The starting design is a 123-residue nanobody modelled against an RNase H type-1 domain-containing protein from Campylobacterales. All structures and outcomes here are computed predictions of the interface, and none has been measured in a laboratory. Residues are numbered sequentially along each chain, not by an antibody scheme.

Target: MNNLVQSKRSRRLIYVDASGVENNTIFQISLYDKDNNATSILKLDEVENSSEAEQYAIFYALLYIKKYNYVGCHILCDNQSAVNSKIVQILSKEYSIGVSWIPREANVIADKIAKLEPTVKESEWNILKLFVELIKNQCHNMNDVKAEQKTEIKALKETIEKQKATIDLRNTKISNQAKQINALRATKEKVK

Starting nanobody: QVQLVESGGGLAKPGGSLRLSCVATGTDISLAILGWYRQAPGKDRELVAEIDNQGRTLYADSVKGRFTISRDDAKNAVYLQMSDLKSEDTAVYYCNILRIDGKTRPFGYDEYWGQGTRVTVSS

Modelled complex:
């Protein structure tokens, strides 16, 4: 009975954060994988502000999860703008990976390590940039498909309404024909 | 001291509906991530639906469009509306509450599980 509680957690918690270094001219992102007690610190370049950096922290967590084929993951981030962003929420649903906001006081480890020396090579930043480009293209294509499907659904609904109207007319005709048959039968019974 | 009281399980026919409820006492769910999990005989426990502290929902592919998770923070409750039930939905359903509110620092979250409520879908 206790095997659900004893051996497994509901999900693997991945904490992320971002921090500006060198007077906010350079941003770094951090990842803390609580189940493995593992940390990653990645230096970004060409990132303009902390909100963009926080989005990259979430994207890095997605890449990390895919790289190791982890299941049951939930990404936790203390930046509401990053969590609320459209692309993040689309990816959350597409990959079935929860991405939720937490208060800063719950993100202490990721917050503290974000300012330490990078532990991940610059080549991983290039991989992350490519991954993000692929994600953005995938999200664009999904939006195009949704728009086509919505138009097709509307057309099908109009067709269904026309068919219902035709069926209603045929049912009325059948009812009227039944009334005519009953009247003719009644007339025959009177003559007999 | 935390107690989760699950209800609403039982027997249903294919195509039928059930509504699961989970009411928590001894903890506040307002900053929690809430979930429903299920375990069928001989299978691993799987996530069915979750709703986070900001109302965002996530569903297993097998239940999308048929199940709806909701929360009522004032009643300290989480719900699962199950519609168009199928035989493969037969399982024990577990309520899960994951609190991440900064008070369990630095290693911390609090996680609570219900005892489960059985759902059986058969003709």
């Amino acid at each position: 009975m206790n095997n659900l509680v004893q051996s497994k957690r509901s999900r693997r918690l991945i904490y992320v954060d971002a921090s500006g270094v060198e007077n906010n001219t350079i941003f770094q992102i951090s990842l803390y994988d609580k189940d493995n007690n593992a940390t990653s610190i990645l230096k970004l370049d060409e990132v303009e502000n902390s909100s963009e950096a926080e989005q990259y922290a979430i994207f890095y967590a997605l890449l990390y999860i895919k790289k190791y084929n982890y299941v049951g993951c939930h990404i936790l981030c203390d930046n509401q703008s990053a969590v609320n962003s459209k692309i993040v929420q689309i990816l959350s649903k597409e990959y079935s990976i929860g991405v939720s906001w937490i208060p800063r006081e719950a993100n202490v480890i990721a917050d503290k390590i974000a300012k330490l020396e990078p532990t991940v090579k610059e080549s991983e930043w290039n991989i992350l940039k490519l991954f993000v480009e692929l994600i953005k293209n995938q999200c664009h294509n999904m939006n195009d498909v949704k728009a086509e499907q919505k138009t097709e659904i509307k057309a099908l609904k109009e067709t269904i309404e026309k068919q219902k109207a035709t069926i209603d007319l045929r049912n009325t005709k059948i009812s009227n024909q039944a009334k005519q048959i009953n009247a003719l039968r009644a007339t025959k019974e009177k003559v007999k | 001291q935390v107690q989760l009281v699950e209800s609403g399980g039982g027997l249903a026919k294919p195509g039928g509906s059930l509504r699961l409820s989970c009411v928590a006492t001894g903890t506040d769910i307002s900053l929690a991530i809430l979930g429903w999990y299920r375990q069928a005989p001989g299978k691993d426990r799987e996530l069915v639906a979750e709703i986070d502290n900001q109302g965002r929902t996530l569903y297993a592919d097998s239940v999308k469009g048929r199940f709806t998770i909701s929360r009522d923070d004032a009643k300290n409750a989480v719900y699962l509306q199950m519609s168009d039930l199928k035989s493969e939905d037969t399982a024990v359903y577990y309520c899960n509450i994951l609190r991440i509110d900064g008070k369990t620092r630095p290693f911390g979250y609090d996680e609570y599980w219900g005892q489960g409520t059985r759902v059986t879908v058969s003709s």

The binder lies across the target's strands and neighbouring loops. Its CDR2 reaches target N84, Q89, S100 and W101, while binder I33 and E50 meet target H74. In CDR3, L98 and I100 rest on the hydrophobic target residues L13, L76 and I102. The target loop from R9 to R11 is held by binder Y37, E50, Y109, E111 and W113.

All edits are to the binder. Each variant is built on and compared with the working design, the best so far.

## Variant 1: G102T

Can G102T be expected to benefit engagement of the target? No, it is predicted to be severely detrimental.

G102, in CDR3, only grazes target E105 and A106, yet with threonine the binder has no reliable placement. Glycine allows tight turns and close approaches, which a branched side chain may prevent.

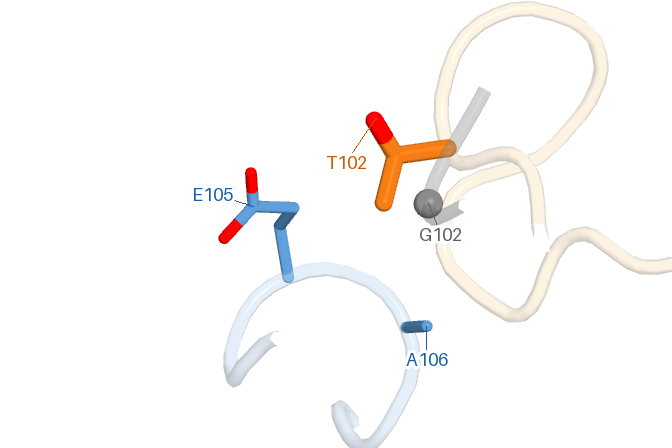
G102T near target E105 and A106, with the old side chain gray, the new one orange and target residues blue. Only one of the repeated predictions is pictured each time, with dashes for its possible hydrogen bonds; only those that persist from model to model count as bonds in the text.

## Variant 2: D101Q and R105K

Is this pair predicted to enhance affinity, reduce it or leave it alone? To reduce it sharply.

In CDR3, D101 brushes target P103 and A106, and R105 has no lasting partner. Such sparse contacts do not explain why the variant finds no dependable pose. The loop's shape may be disturbed, but neither edit can be singled out.

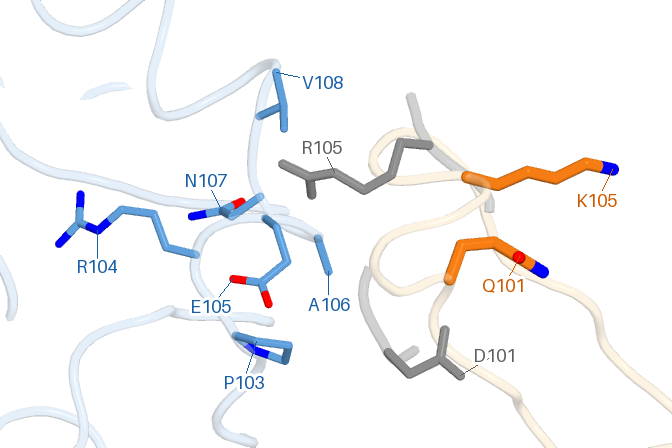
D101Q and R105K beside the target stretch from P103 to V108.

## Variant 3: E50T and N96W

Gain, loss or no change from E50T with N96W? A large predicted loss.

E50, in CDR2, forms a salt bridge with target R11 and a hydrogen bond with H74. Threonine is shorter and uncharged. Meanwhile, tryptophan adds bulk in CDR3 where N96 just reaches target S10 and R11. Either edit could account for the uncertain docking that follows.

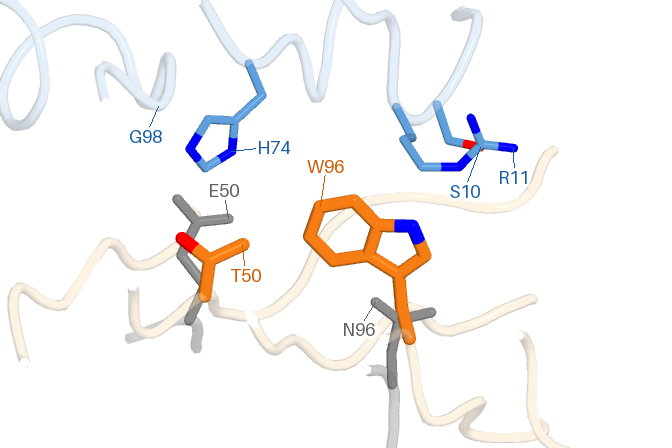
E50T and N96W with target S10, R11, H74 and G98.

## Variant 4: Y109L

Assume Y109L is introduced. Is binding predicted to drop? Yes, steeply.

Y109, in CDR3, hydrogen-bonds to target R9 and lies against L13 and K34. With leucine, no convincing complex emerges. A purely hydrophobic side chain may be a poor partner for this partly basic patch.

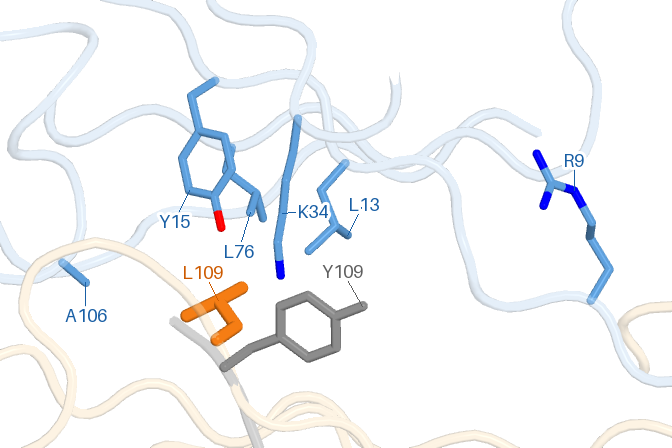
Y109L among target R9, L13, Y15 and K34.

## Variant 5: E50K and E111R

What is the net effect of E50K with E111R? A heavy loss in predicted binding.

Binder E50 pairs with target R11, and E111 in CDR3 hydrogen-bonds to target S10, including its backbone. Reversing both charges leaves the binder without a trustworthy pose. Repulsion from target R9 and R11 is a likely cause, though each edit's share is unknown.

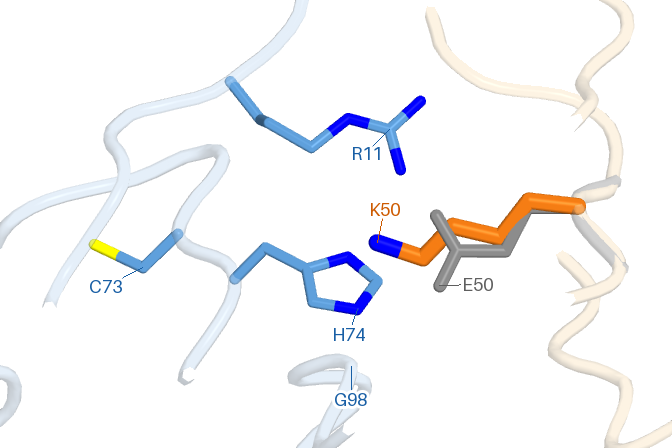
E50K near target R11 and H74, with the variant laid onto the earlier design's pose.

## Variant 6: D101E

Does D101E disrupt the modelled association? Yes, it is plainly weakened.

The longer acid still skims target A106 but no longer P103. Farther away, framework residues Y37 and W113 lose their hold on target S10. Since the charge is unchanged, the extra length may alter how CDR3 seats the whole binder.

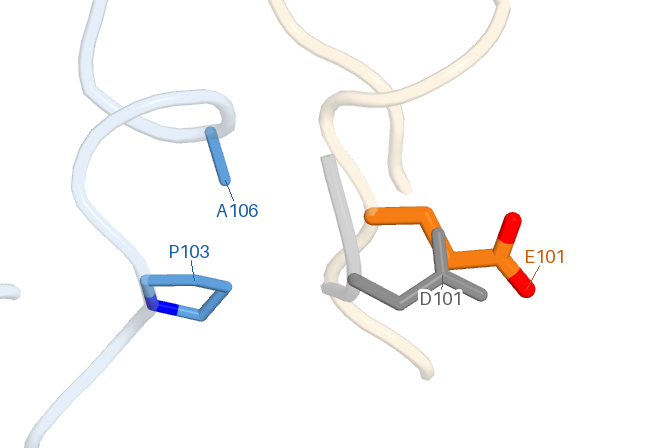
D101E beside target P103 and A106.

## Variant 7: G102N

Can G102N be regarded as beneficial in the prediction? No, it is strongly detrimental.

Asparagine replaces the glycine next to target E105 and A106, and the binder's position again becomes uncertain. Asparagine tolerates many turn conformations, so this result suggests a need for glycine's small size or full flexibility.

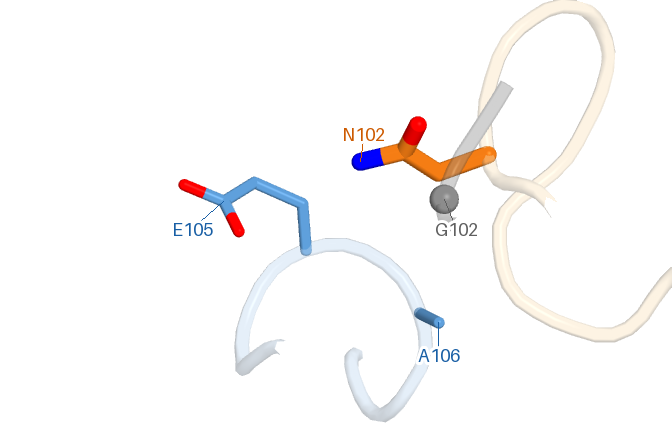
G102N next to target E105 and A106.

## Variant 8: N53T and P106R

How should this pair be classed by its predicted effect on affinity? As strongly affinity-reducing.

N53, in CDR2, hydrogen-bonds to the backbone of target W101. P106 makes no steady contact but may stiffen CDR3, and arginine adds positive charge near a basic surface. The variant has no well-defined pose, and the cause could lie in either loop.

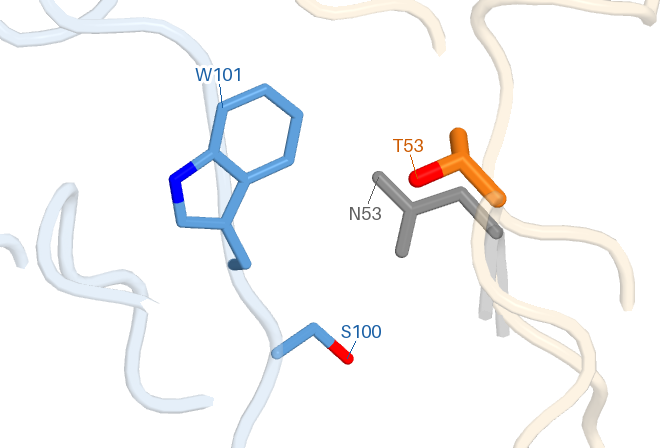
N53T beside target S100 and W101.

## Variant 9: E111T

Gain, loss or no change from E111T? A major loss is predicted.

This edit alone removes the glutamate that hydrogen-bonds to target S10, and reliable docking goes with it. Threonine can form hydrogen bonds too, but probably lacks the reach and negative charge that this arginine-flanked site favors.

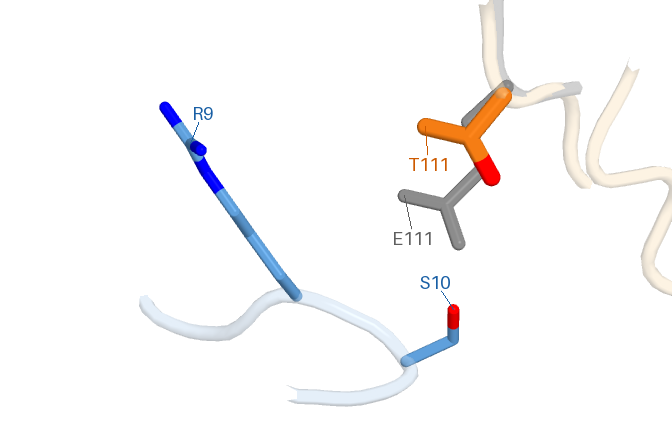
E111T near target R9 and S10, with the variant laid onto the earlier design's pose.

## Variant 10: I100F

Suppose I100F is made. Is binding predicted to drop? No, it is predicted to rise, and the working design takes on F100.

I100, in CDR3, rests on target L76 and I102. Phenylalanine keeps those contacts and extends to target Y15 and A106. The larger ring appears to cover this hydrophobic patch more fully.

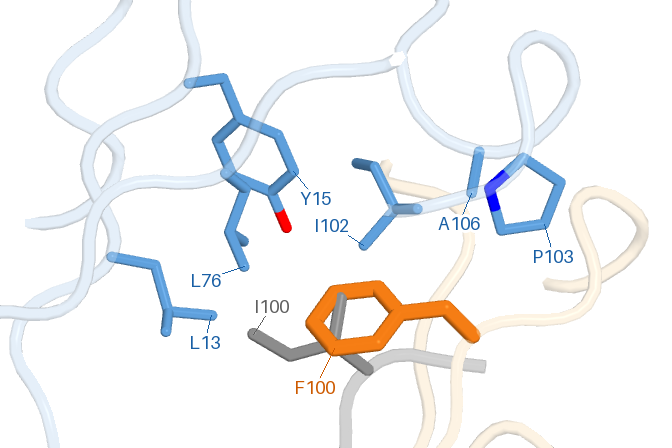
I100F among target Y15, L76, I102 and A106.

## Variant 11: N53S and Y109D

What is the net effect of adding N53S and Y109D? A gain in predicted binding, and both are carried forward.

The contacts do not explain it. S53 gives up the hydrogen bond to target W101, D109 loses tyrosine's packing on target L13 and K34 without finding a steady partner, and binder L58 leaves target K93. Unlike leucine, aspartate could be attracted to the basic patch from a distance, but neither edit is tested alone.

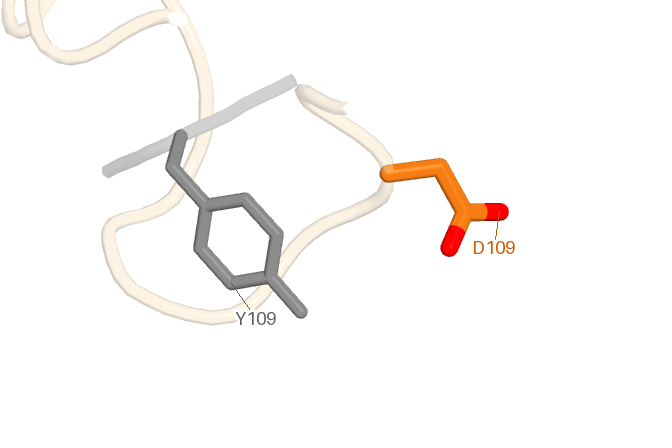
Y109D, with the old binder laid onto the new pose and no target residue close enough to be drawn.

## Variant 12: L31I and S53T

Do L31I and S53T disrupt the predicted association? Yes, it is weaker, and the pair is set aside.

In CDR1, L31 lightly touches target W101 and P103, whereas isoleucine reaches only P103. T53 restores the hydrogen bond to the backbone of target W101, so that bond evidently does not ensure a better design. Both new side chains branch close to the backbone, which may fit poorly here.

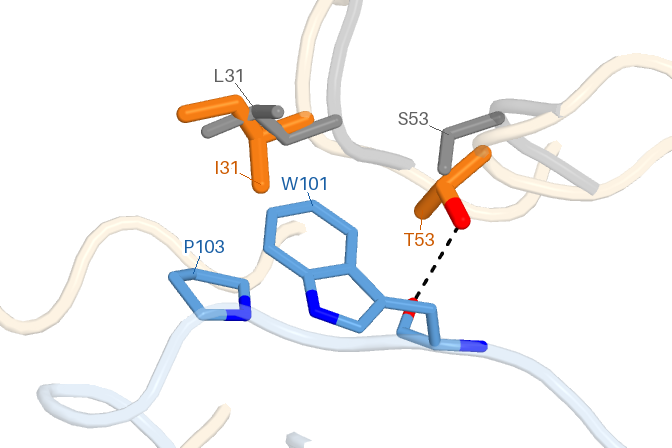
L31I and S53T beside target W101 and P103.

## Variant 13: R56N and R99D

Can R56N with R99D be regarded as beneficial? Yes, binding is predicted to improve, and both join the working design.

In CDR2, N56 keeps arginine's hydrogen bond to target N84 and its contact with Q89. Position 99 in CDR3 has no steady partner before or after. The pose shifts, however, bringing binder I33 against target S100, and binder Q54 against target Q80 and into a hydrogen bond with N84. A shorter side chain at 56 or a less positive binder might allow this fit, but the edits cannot be separated.

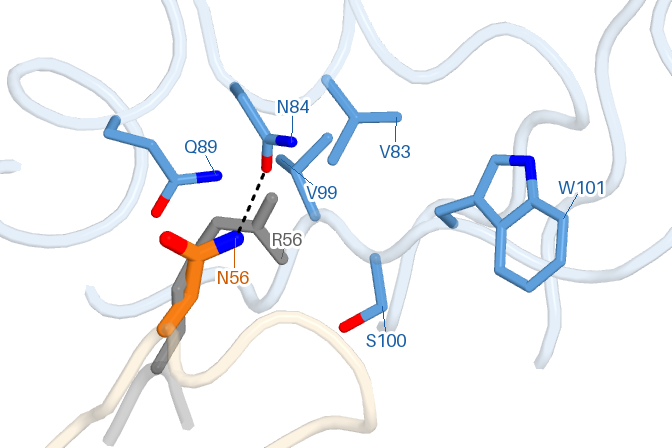
R56N near target V83, N84 and Q89.

## Variant 14: L31K

Is L31K predicted to be affinity-enhancing, affinity-reducing or neutral? About neutral, so L31 stays.

L31 now packs against target W101, while lysine only brushes W101 and P103. Binder F100 picks up contact with target Y15, perhaps compensating. Position 31 seems peripheral enough to accept a flexible, charged side chain.

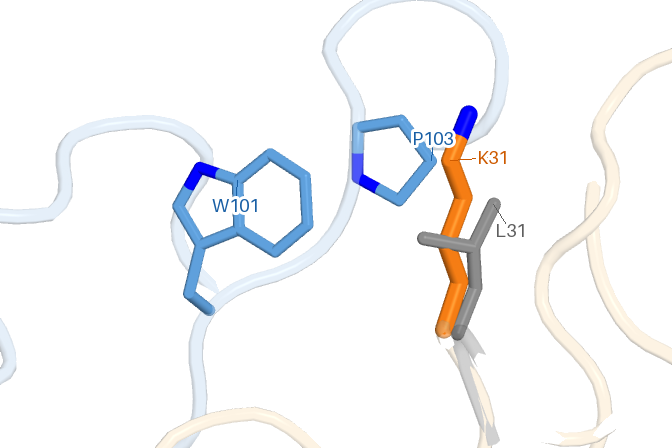
L31K beside target W101 and P103.

## Variant 15: I33T

Gain, loss or no change from I33T? A large loss in predicted binding.

I33, in CDR1, sits against target H74 and S100. With threonine, the binder no longer docks convincingly. Both side chains are branched, so the smaller size and added polarity are the likely problem.

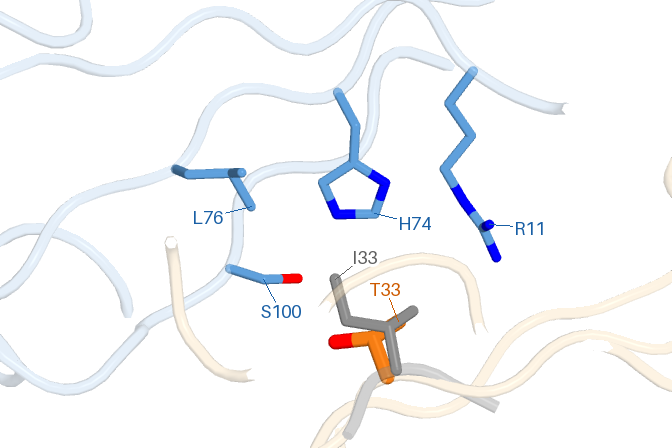
I33T near target H74 and S100, with the variant laid onto the earlier design's pose.

## The best design

Variant 13 is the best overall, carrying N53S, R56N, R99D, I100F and Y109D. It is predicted to bind far better than the start, with a confidently modelled interface.

Final nanobody: QVQLVESGGGLAKPGGSLRLSCVATGTDISLAILGWYRQAPGKDRELVAEIDSQGNTLYADSVKGRFTISRDDAKNAVYLQMSDLKSEDTAVYYCNILDFDGKTRPFGDDEYWGQGTRVTVSS

In this pose, binder D109 forms salt bridges with target R9 and K34 and a hydrogen bond with Y15. Binder E111 also pairs with target R11. Binder R105 lies near target R9 and K34, a possible source of repulsion.

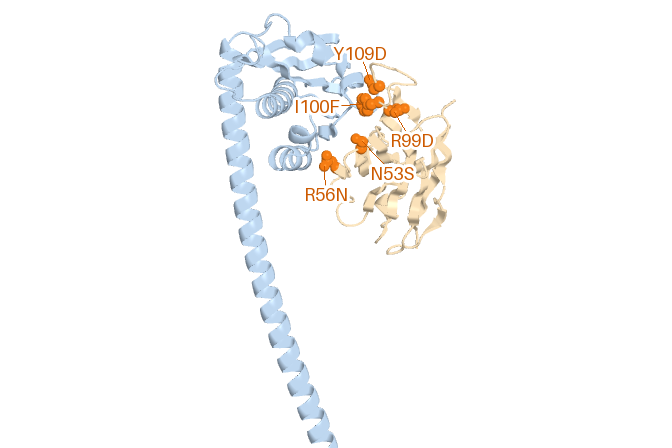
The final complex, with the target pale blue, the binder pale orange and side chains that differ from the start as orange spheres.

## What this target wants

The predictions favor acidic binder residues facing target R9, R11 and K34, supplied by E50, D109 and E111. The evidence is firmest for E111, since the other two acids are only tested in paired edits.

They also favor hydrophobic cover of the strands: phenylalanine at binder 100 over target L76 and I102, and isoleucine at 33 against H74 and S100. Binder L98 on target L13 contributes but is untested. Neutral polar Q54 and N56 meet target N84, and the small S53 is compatible with this arrangement.

Binder G102 and D101 are best kept, despite their light contacts. The predictions argue against positive charge facing the basic loop, leucine at 109 and threonine at 33 or 111.